Varying a minibinder against an ACT domain-containing protein

The starting design was an 84-residue minibinder that laid three strands across the strands of its target, an ACT domain-containing protein, while two of its helices reached the target's C-terminal tail. Every structure and binding effect described here came from computation, not measurement.

The target: MNELAITVIGRDRPGIVADVAEVLARLGANLTDSTMTRLRGHFAMTLICTGPDAAEVETALTPLAAEGQLLATVRAVTPDGEVAPAGEPYVLAVHGSDRMGIVAAMTRVLVDAGGNVTDLSTRLAGSLYVVLAEVELPSGVAEAVIGRLHRTAAELGVEVTLRPADPDLL

The starting binder: SAVEEMRRELEEFVRRQGGRAIAFLFLVKGRYEGRIVPKADILVFMKDERGKYHYTDVEMPARWLSDERVREKLRRFLERAARR

Here is the predicted structure of the unmutated complex.
Amino acid sequence: MNELAITVIGRDRPGIVADVAEVLARLGANLTDSTMTRLRGHFAMTLICTGPDAAEVETALTPLAAEGQLLATVRAVTPDGEVAPAGEPYVLAVHGSDRMGIVAAMTRVLVDAGGNVTDLSTRLAGSLYVVLAEVELPSGVAEAVIGRLHRTAAELGVEVTLRPADPDLL
Amino acid sequence: SAVEEMRRELEEFVRRQGGRAIAFLFLVKGRYEGRIVPKADILVFMKDERGKYHYTDVEMPARWLSDERVREKLRRFLERAARR
């Protein structure tokens, strides 16, 4: 089975998702996973498909990319070992002044403990910078991770919390 | 939409706090009851007397925002956040 990962980035416009999907449909691609987001007038889309090979998809996407509005990449992915480690869900929130390296430093702590960031958003409102991340952690590591996150936050001059995703709230 | 209605409620809440508050509604994907689902996380930052922000949040599956009982609980959450 030949799986392809396709990333499309560009200026947001009506019909862009349909245009990409139509290209893939003409190639007989089976879309198994997809996600899309918009940030400040741009969009980013990631798709997983099977069927065509990478060269076929690259060639078919070239007209859309050549319009000067899109960047598209296609990469063959290893079919074995879908990464789906079950971890305990947590919410990471970091806030404070906007400083270089906050996301990198905080996510490094999580990765070093075997954690996985499953979603991440940042916002800047006036002088307040916020990072919100959904995280999965192996059982038994949360207390040590919290301690390391607090030390890292102190070095950066920001605040951090890590809490279980609200299993009992509401 | 229920998300737009909640954002409007958050904007009104912030306005009532007279510059003490910043609030966010994040739409995220995360695990709930063994599945990855769309979730809403509402963060409220309240400024204390020294100008330092303290935050609290609540997170739920995004589809719950259309339930009036949930909306009532969220209003109480906002009231509690304002008193901290």

Residues numbered up to 84 below are the binder's, and all higher numbers are the target's. In the middle of the interface, the binder's Phe24, Phe26, Leu43 and Phe45 covered a hydrophobic patch around the target's Val130 and Leu132, with charged residues pairing up at the rim.

The first step made the changes W64Y and K73R, at two helix positions that rested on the target's Leu170. Predicted binding was about the same, and the starting design stayed. Neither new side chain kept a steady hold on the target, which suggested that these contacts with the tip of the tail contributed little.

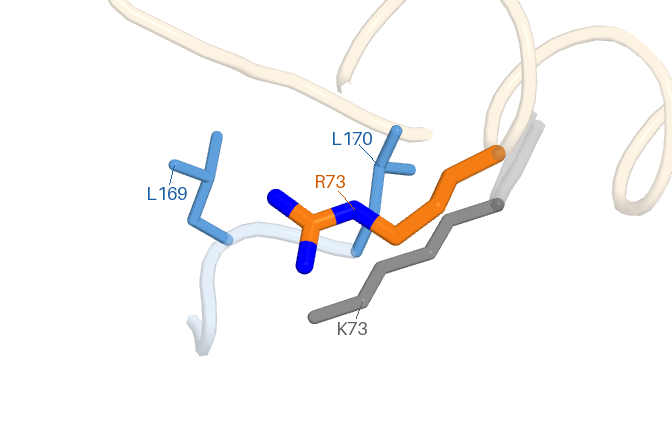
K73R beside the target's Leu169 and Leu170, with the old side chain gray, the new one orange and target residues blue. The close-ups each come from a single predicted structure, whose polar contacts are dashed; only those that persist from model to model count as bonds in the text.

Next came L43I and Y55F. Leu43, in the second strand, touched the target's Leu132, while Tyr55, in the third, lay against Ala93, His95 and Thr161 and hydrogen-bonded to that threonine. The calculation disfavored the pair. It could not place the variant reliably, so no contacts were available to explain the loss.

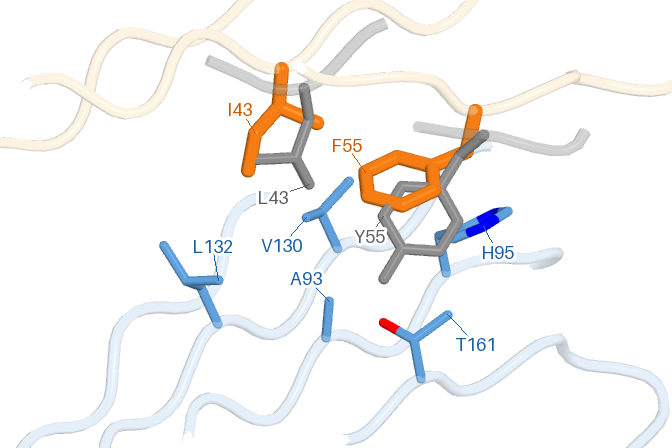
Y55F and L43I with the target's Ala93, His95, Leu132 and Thr161.

The third step combined K39R, L43D and D57S. Lys39 and Asp57 formed salt bridges with the target's Glu134 and Arg163, respectively, and Leu43 sat on Leu132. This variant was predicted to bind more weakly, and its position was uncertain. Burying a carboxylate against a leucine may have been costly, as may removing the partner of Arg163.

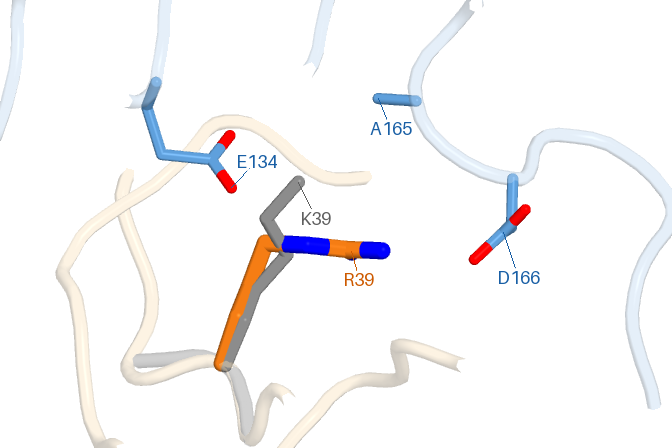
K39R near the target's Glu134, Ala165 and Asp166, with the variant laid onto the earlier pose.

I22M, Y55M and E59M followed. Ile22, in the first strand, touched the target's Leu128, Tyr55 held its place on Ala93, His95 and Thr161, and Glu59, in the third strand, lay near another acid, Glu134. The variant was predicted to bind far more tightly and became the best design so far. Met59 nestled against Val91 and Ala165, and its backbone paired with that of Asp168 in the tail. Met22 stayed on Leu128, while Met55 only grazed the tyrosine's former partners. Trading charge repulsion for hydrophobic contact at position 59 was a plausible reason, though no change was tested alone.

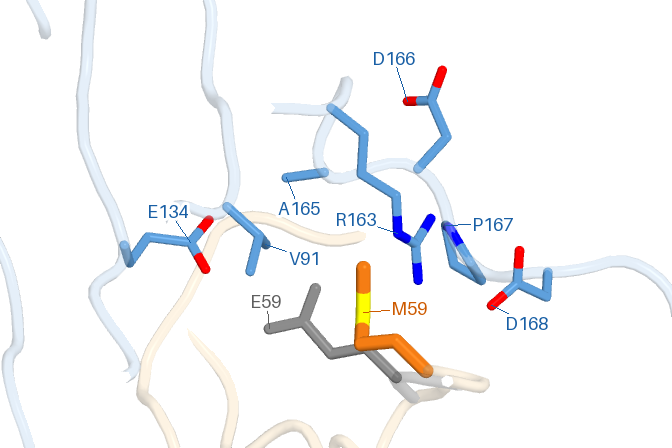
E59M among the target's Val91, Glu134, Ala165 and Asp168.

On that design, the next step made F24M and D41Y. Phe24 spanned the target's Arg123, Ala125, Leu128 and Val130, and Asp41, in the second strand, pressed on Leu132, having lost its salt bridge to Arg163. The calculation favored the result, and both changes were carried forward. Tyr41 covered Val91 as well as Leu132, and Met24 kept Arg123 and Val130. An aromatic ring probably suited this greasy surface better than an unpaired acid, although the gain belonged to the two changes together.

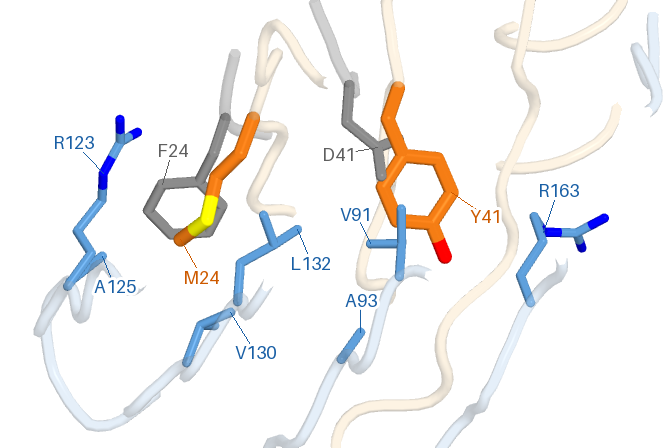
F24M and D41Y with the target's Val91, Arg123, Val130 and Leu132.

Then came G30T, L43F and Y53N. Gly30 brushed the target's Ala165 and Asp166, Leu43 now only skimmed Ala93 and Leu132, and Tyr53 leaned on Leu128 and made a backbone hydrogen bond to His95. Predicted binding was far weaker. Phe43 reached Val91, Ala93 and Leu132 and Asn53 still met Leu128, but Thr30 found no lasting partner, the binder shifted, and its Arg31 let go of Asp166. The added bulk may not have fitted the earlier arrangement.

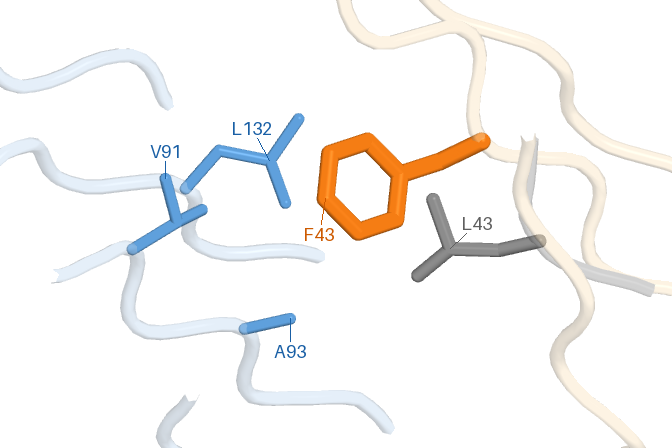
L43F with the target's Val91, Ala93 and Leu132.

The seventh step altered the first strand with M24Y, F26M and Y32K. Met24 lay on the target's Arg123 and Val130, Phe26 on Leu132, and Tyr32 just reached Asp168. The calculation saw little difference, so the changes were not kept. Tyr24 retained only Arg123, Met26 spread over Val91, Leu132 and Ala133, and Lys32 made no stable contact. Gains and losses may have cancelled.

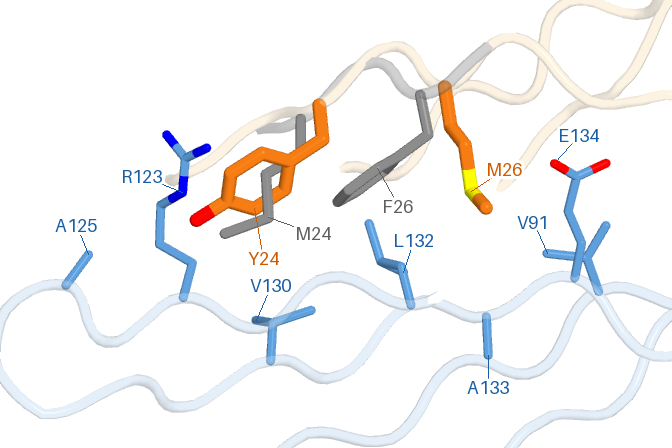
F26M and M24Y with the target's Val91, Arg123, Leu132 and Ala133.

K39R was then paired with L74H. By now Lys39 hydrogen-bonded to the target's backbone at Ala165 and Asp166 and formed a salt bridge with Asp168, while Leu74, in the third helix, touched Leu170. This pair was strongly disfavored by the calculation. The binder moved, Arg39 paired with Glu134 instead, and His74 had no steady partner. Loosening the tail at both positions was a likely cause.

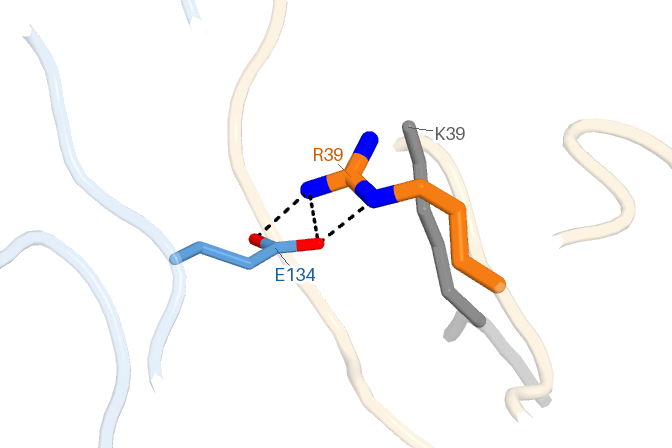
K39R and the target's Glu134, with the old binder laid onto the new pose.

The ninth step made Y53H and P61F, at opposite ends of the third strand. Tyr53 engaged the target's His95 and Leu128, and Pro61 rested against Asp168. The variant was predicted to bind much more weakly. In a shifted pose, His53 scarcely met His95 and Phe61 had no consistent contact, suggesting that one or both old residues had helped to seat the strand.

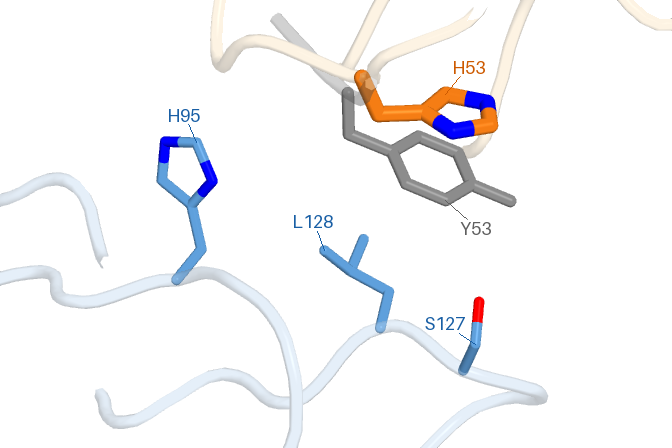
Y53H near the target's His95, Ser127 and Leu128.

F45D, K52R and M55S came next. Phe45, in the second strand, covered the target's His95, Leu128 and Val130, Lys52 formed a salt bridge with Glu159, and Met55 touched Thr161. The calculation disfavored this set heavily and found no dependable way to seat it. A charge in place of a ring on the hydrophobic patch was a reasonable suspect, but there were no contacts to confirm it.

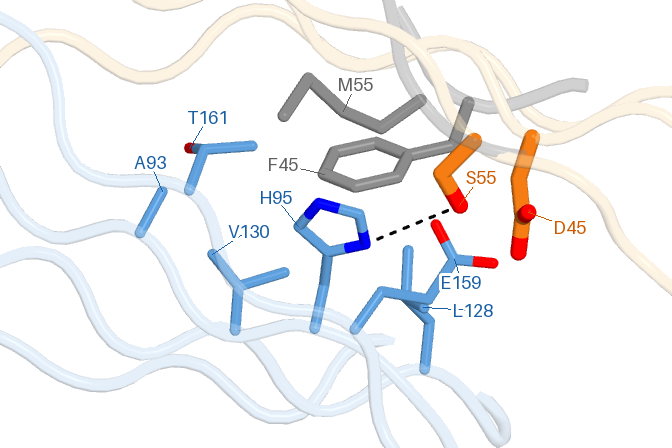
F45D and M55S with the target's His95, Leu128, Val130 and Thr161.

The eleventh step tried F26M with Y32Q, replacing the ring on the target's Leu132 and the tyrosine that grazed Asp168. Binding was predicted to weaken. Met26 touched Leu132 and Glu134, Gln32 held nothing steadily, and the binder's Tyr41 came off Leu132. Tyr41 had also done so in the neutral seventh step, so the contacts did not clearly explain the difference.

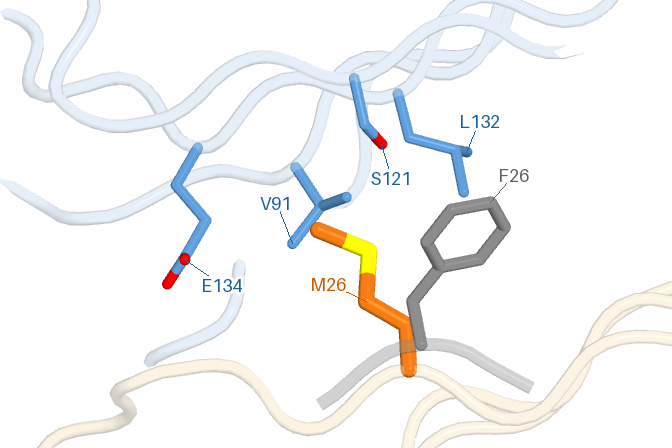
F26M with the target's Val91, Ser121, Leu132 and Glu134.

M59D and W64Y followed. Met59 lay on the target's Val91 and Ala165, its backbone now paired with Leu169, and Trp64 made glancing contact with Asp168 and Leu170. The variant was disfavored by the calculation. Asp59 gained a salt bridge to Arg163 and Tyr64 met Leu170, but the binder slid and the methionine's contacts were gone. The new charge pair apparently did not make up for them.

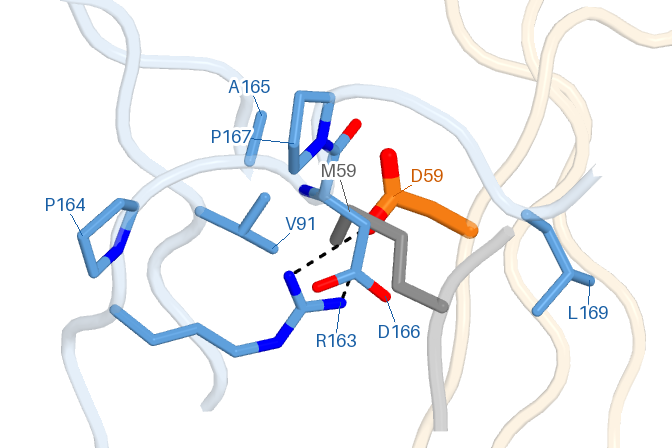
M59D with the target's Val91, Arg163, Ala165 and Leu169.

The thirteenth step made M22E and K39M. Met22 touched the target's Leu128, and Lys39 made its polar contacts with Ala165, Asp166 and Asp168. Predicted to bind more tightly, this variant became the best design so far. Glu22 lay against Ala125 and Leu128, and Met39 against Asp166 and Pro167. Nearby, the binder's Tyr32 also met Pro167, and Arg31 paired its backbone with Ala165. A flexible nonpolar side chain may have suited the tail's proline, though the two changes were not separated.

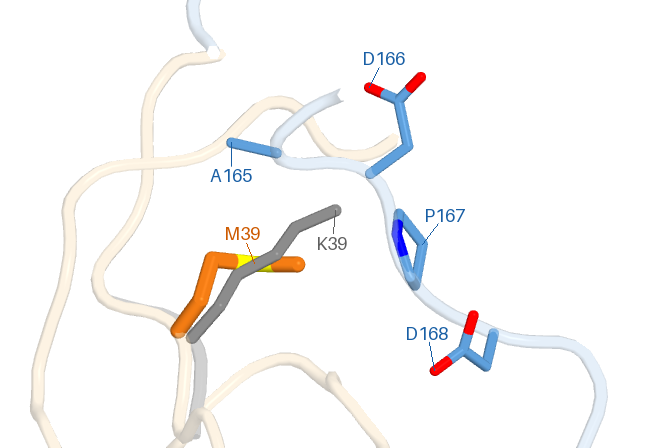
K39M beside the target's Ala165, Asp166, Pro167 and Asp168.

From there came F26I, Y32F and D57A. Phe26 spanned the target's Ser121, Arg123 and Leu132, Tyr32 sat on Pro167, and Asp57 paired with Arg163. The calculation predicted weaker binding. Phe32 kept Pro167, but Ile26 no longer reached Ser121 and Ala57 hardly met Arg163. The missing salt bridge was one likely contributor.

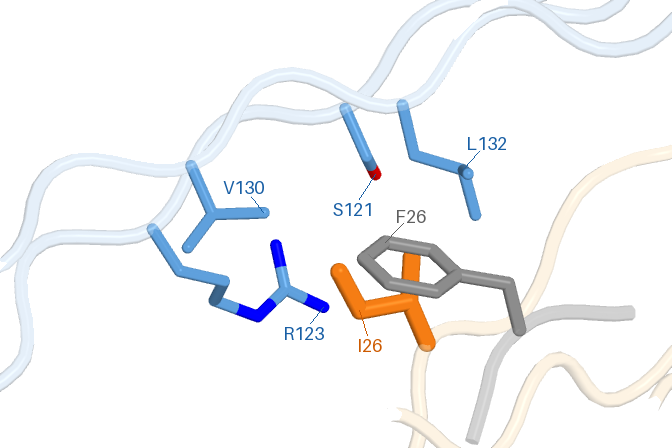
F26I with the target's Ser121, Arg123, Val130 and Leu132.

The fifteenth step combined E22M and F26Q. Glu22 rested on the target's Ala125 and Leu128, and Phe26 on Ser121, Arg123 and Leu132. Predicted binding hardly moved, and neither change was kept. Met22 added Arg123, while Gln26 retained only Leu132. Either the ring at position 26 was dispensable or the methionine compensated for it.

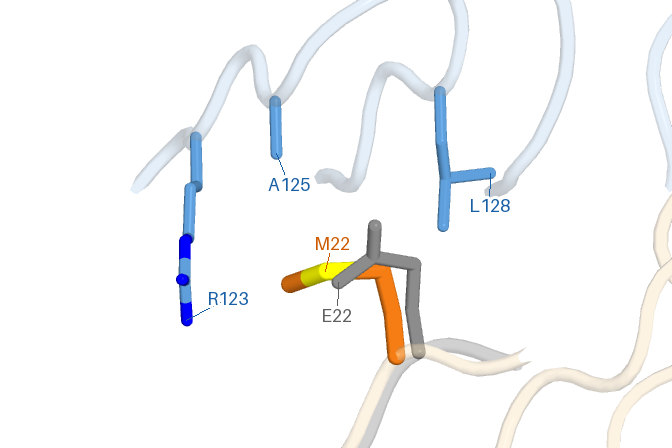
E22M with the target's Arg123, Ala125 and Leu128.

Next were V28M and H54R. Val28, in the first strand, touched the target's Val91 and Glu134, and His54, in the third, just brushed His95. The calculation had no real preference, leaving the best design so far in place. Both replacements reproduced the old contacts, which probably explained the tie.

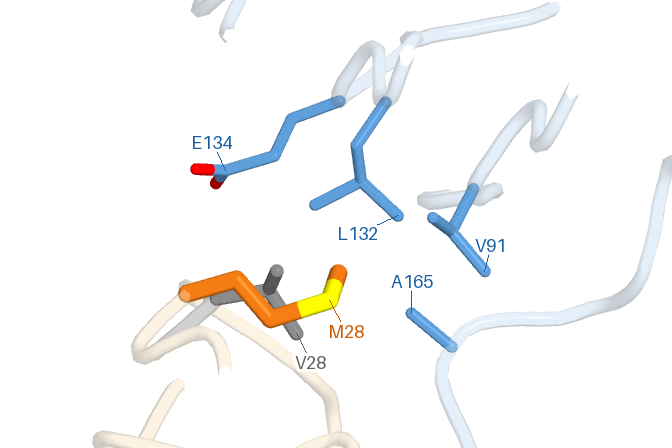
V28M with the target's Val91, Leu132, Glu134 and Ala165.

The seventeenth step made F45L, K52G and M59D. Phe45 covered the target's His95, Leu128 and Val130, Lys52 paired with Glu159, and Met59 lay on Val91, Arg163 and Ala165. The variant was predicted to bind far more weakly. Leu45 fell short of Val130, and Gly52 lost Glu159. Asp59 formed a salt bridge with Arg163 and kept the backbone pairing with Asp168, but gave up the methionine's packing and sat near that residue's negative charge. Any of these losses could have contributed.

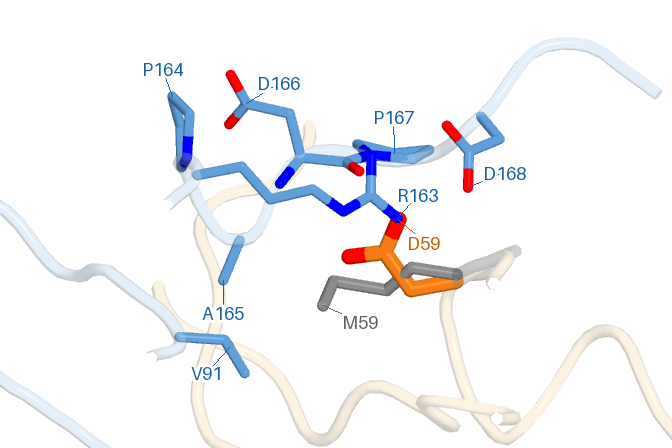
M59D with the target's Val91, Arg163, Ala165 and Asp168.

E22K was then tried with Y41F. Glu22 touched the target's Ala125 and Leu128, and Tyr41 lay across Val91, Leu132 and Arg163. Computed binding was essentially unchanged, and the pair was not adopted. Both new residues kept the same partners, suggesting that neither the charge at position 22 nor the hydroxyl at 41 mattered much.

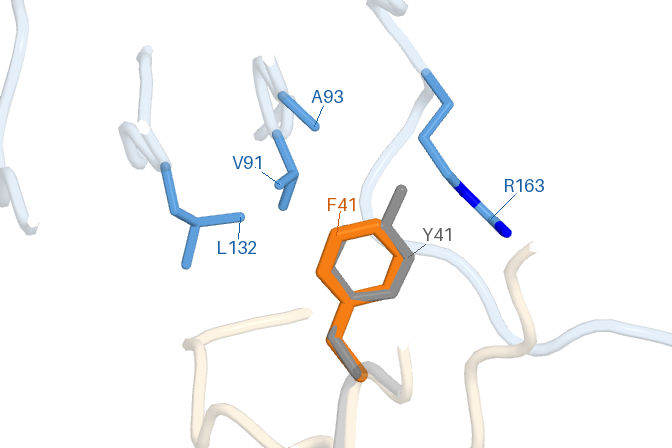
Y41F with the target's Val91, Ala93, Leu132 and Arg163.

The best design overall was the one from the thirteenth step. It differed from the start by I22E, F24M, K39M, D41Y, Y55M and E59M, and was predicted to bind far more tightly, with a confidently modelled interface.

Its sequence: SAVEEMRRELEEFVRRQGGRAEAMLFLVKGRYEGRIVPMAYILVFMKDERGKYHMTDVMMPARWLSDERVREKLRRFLERAARR

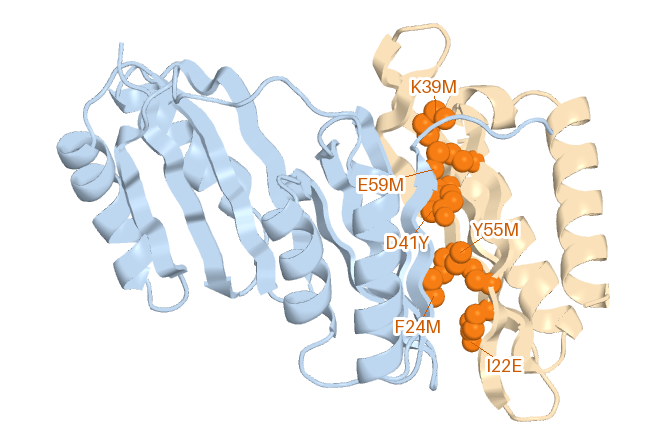
The whole final complex, with the target pale blue, the binder pale orange and the side chains that differ from the start as orange spheres.

Against this target, the predictions favored a binder that covered the hydrophobic face of the strands and also held the tail. That meant an aromatic ring at binder position 41 over the target's Val91 and Leu132, phenylalanine at 45 over His95, Leu128 and Val130, and methionines at 59 and 39 against Val91, Ala165 and Pro167. The favored designs kept Leu43 in the middle, Tyr53 beside His95, and salt bridges from Lys52 to Glu159 and from Asp57 to Arg163. Position 22 accepted either charge or none, and 28 took valine or methionine.

The calculation disfavored variants that put an acid at 43, 45 or 59, added bulk at 30 and 43, or gave up those salt bridges or Tyr53. Because the changes always came in groups, each of these preferences remained an inference about predicted binding.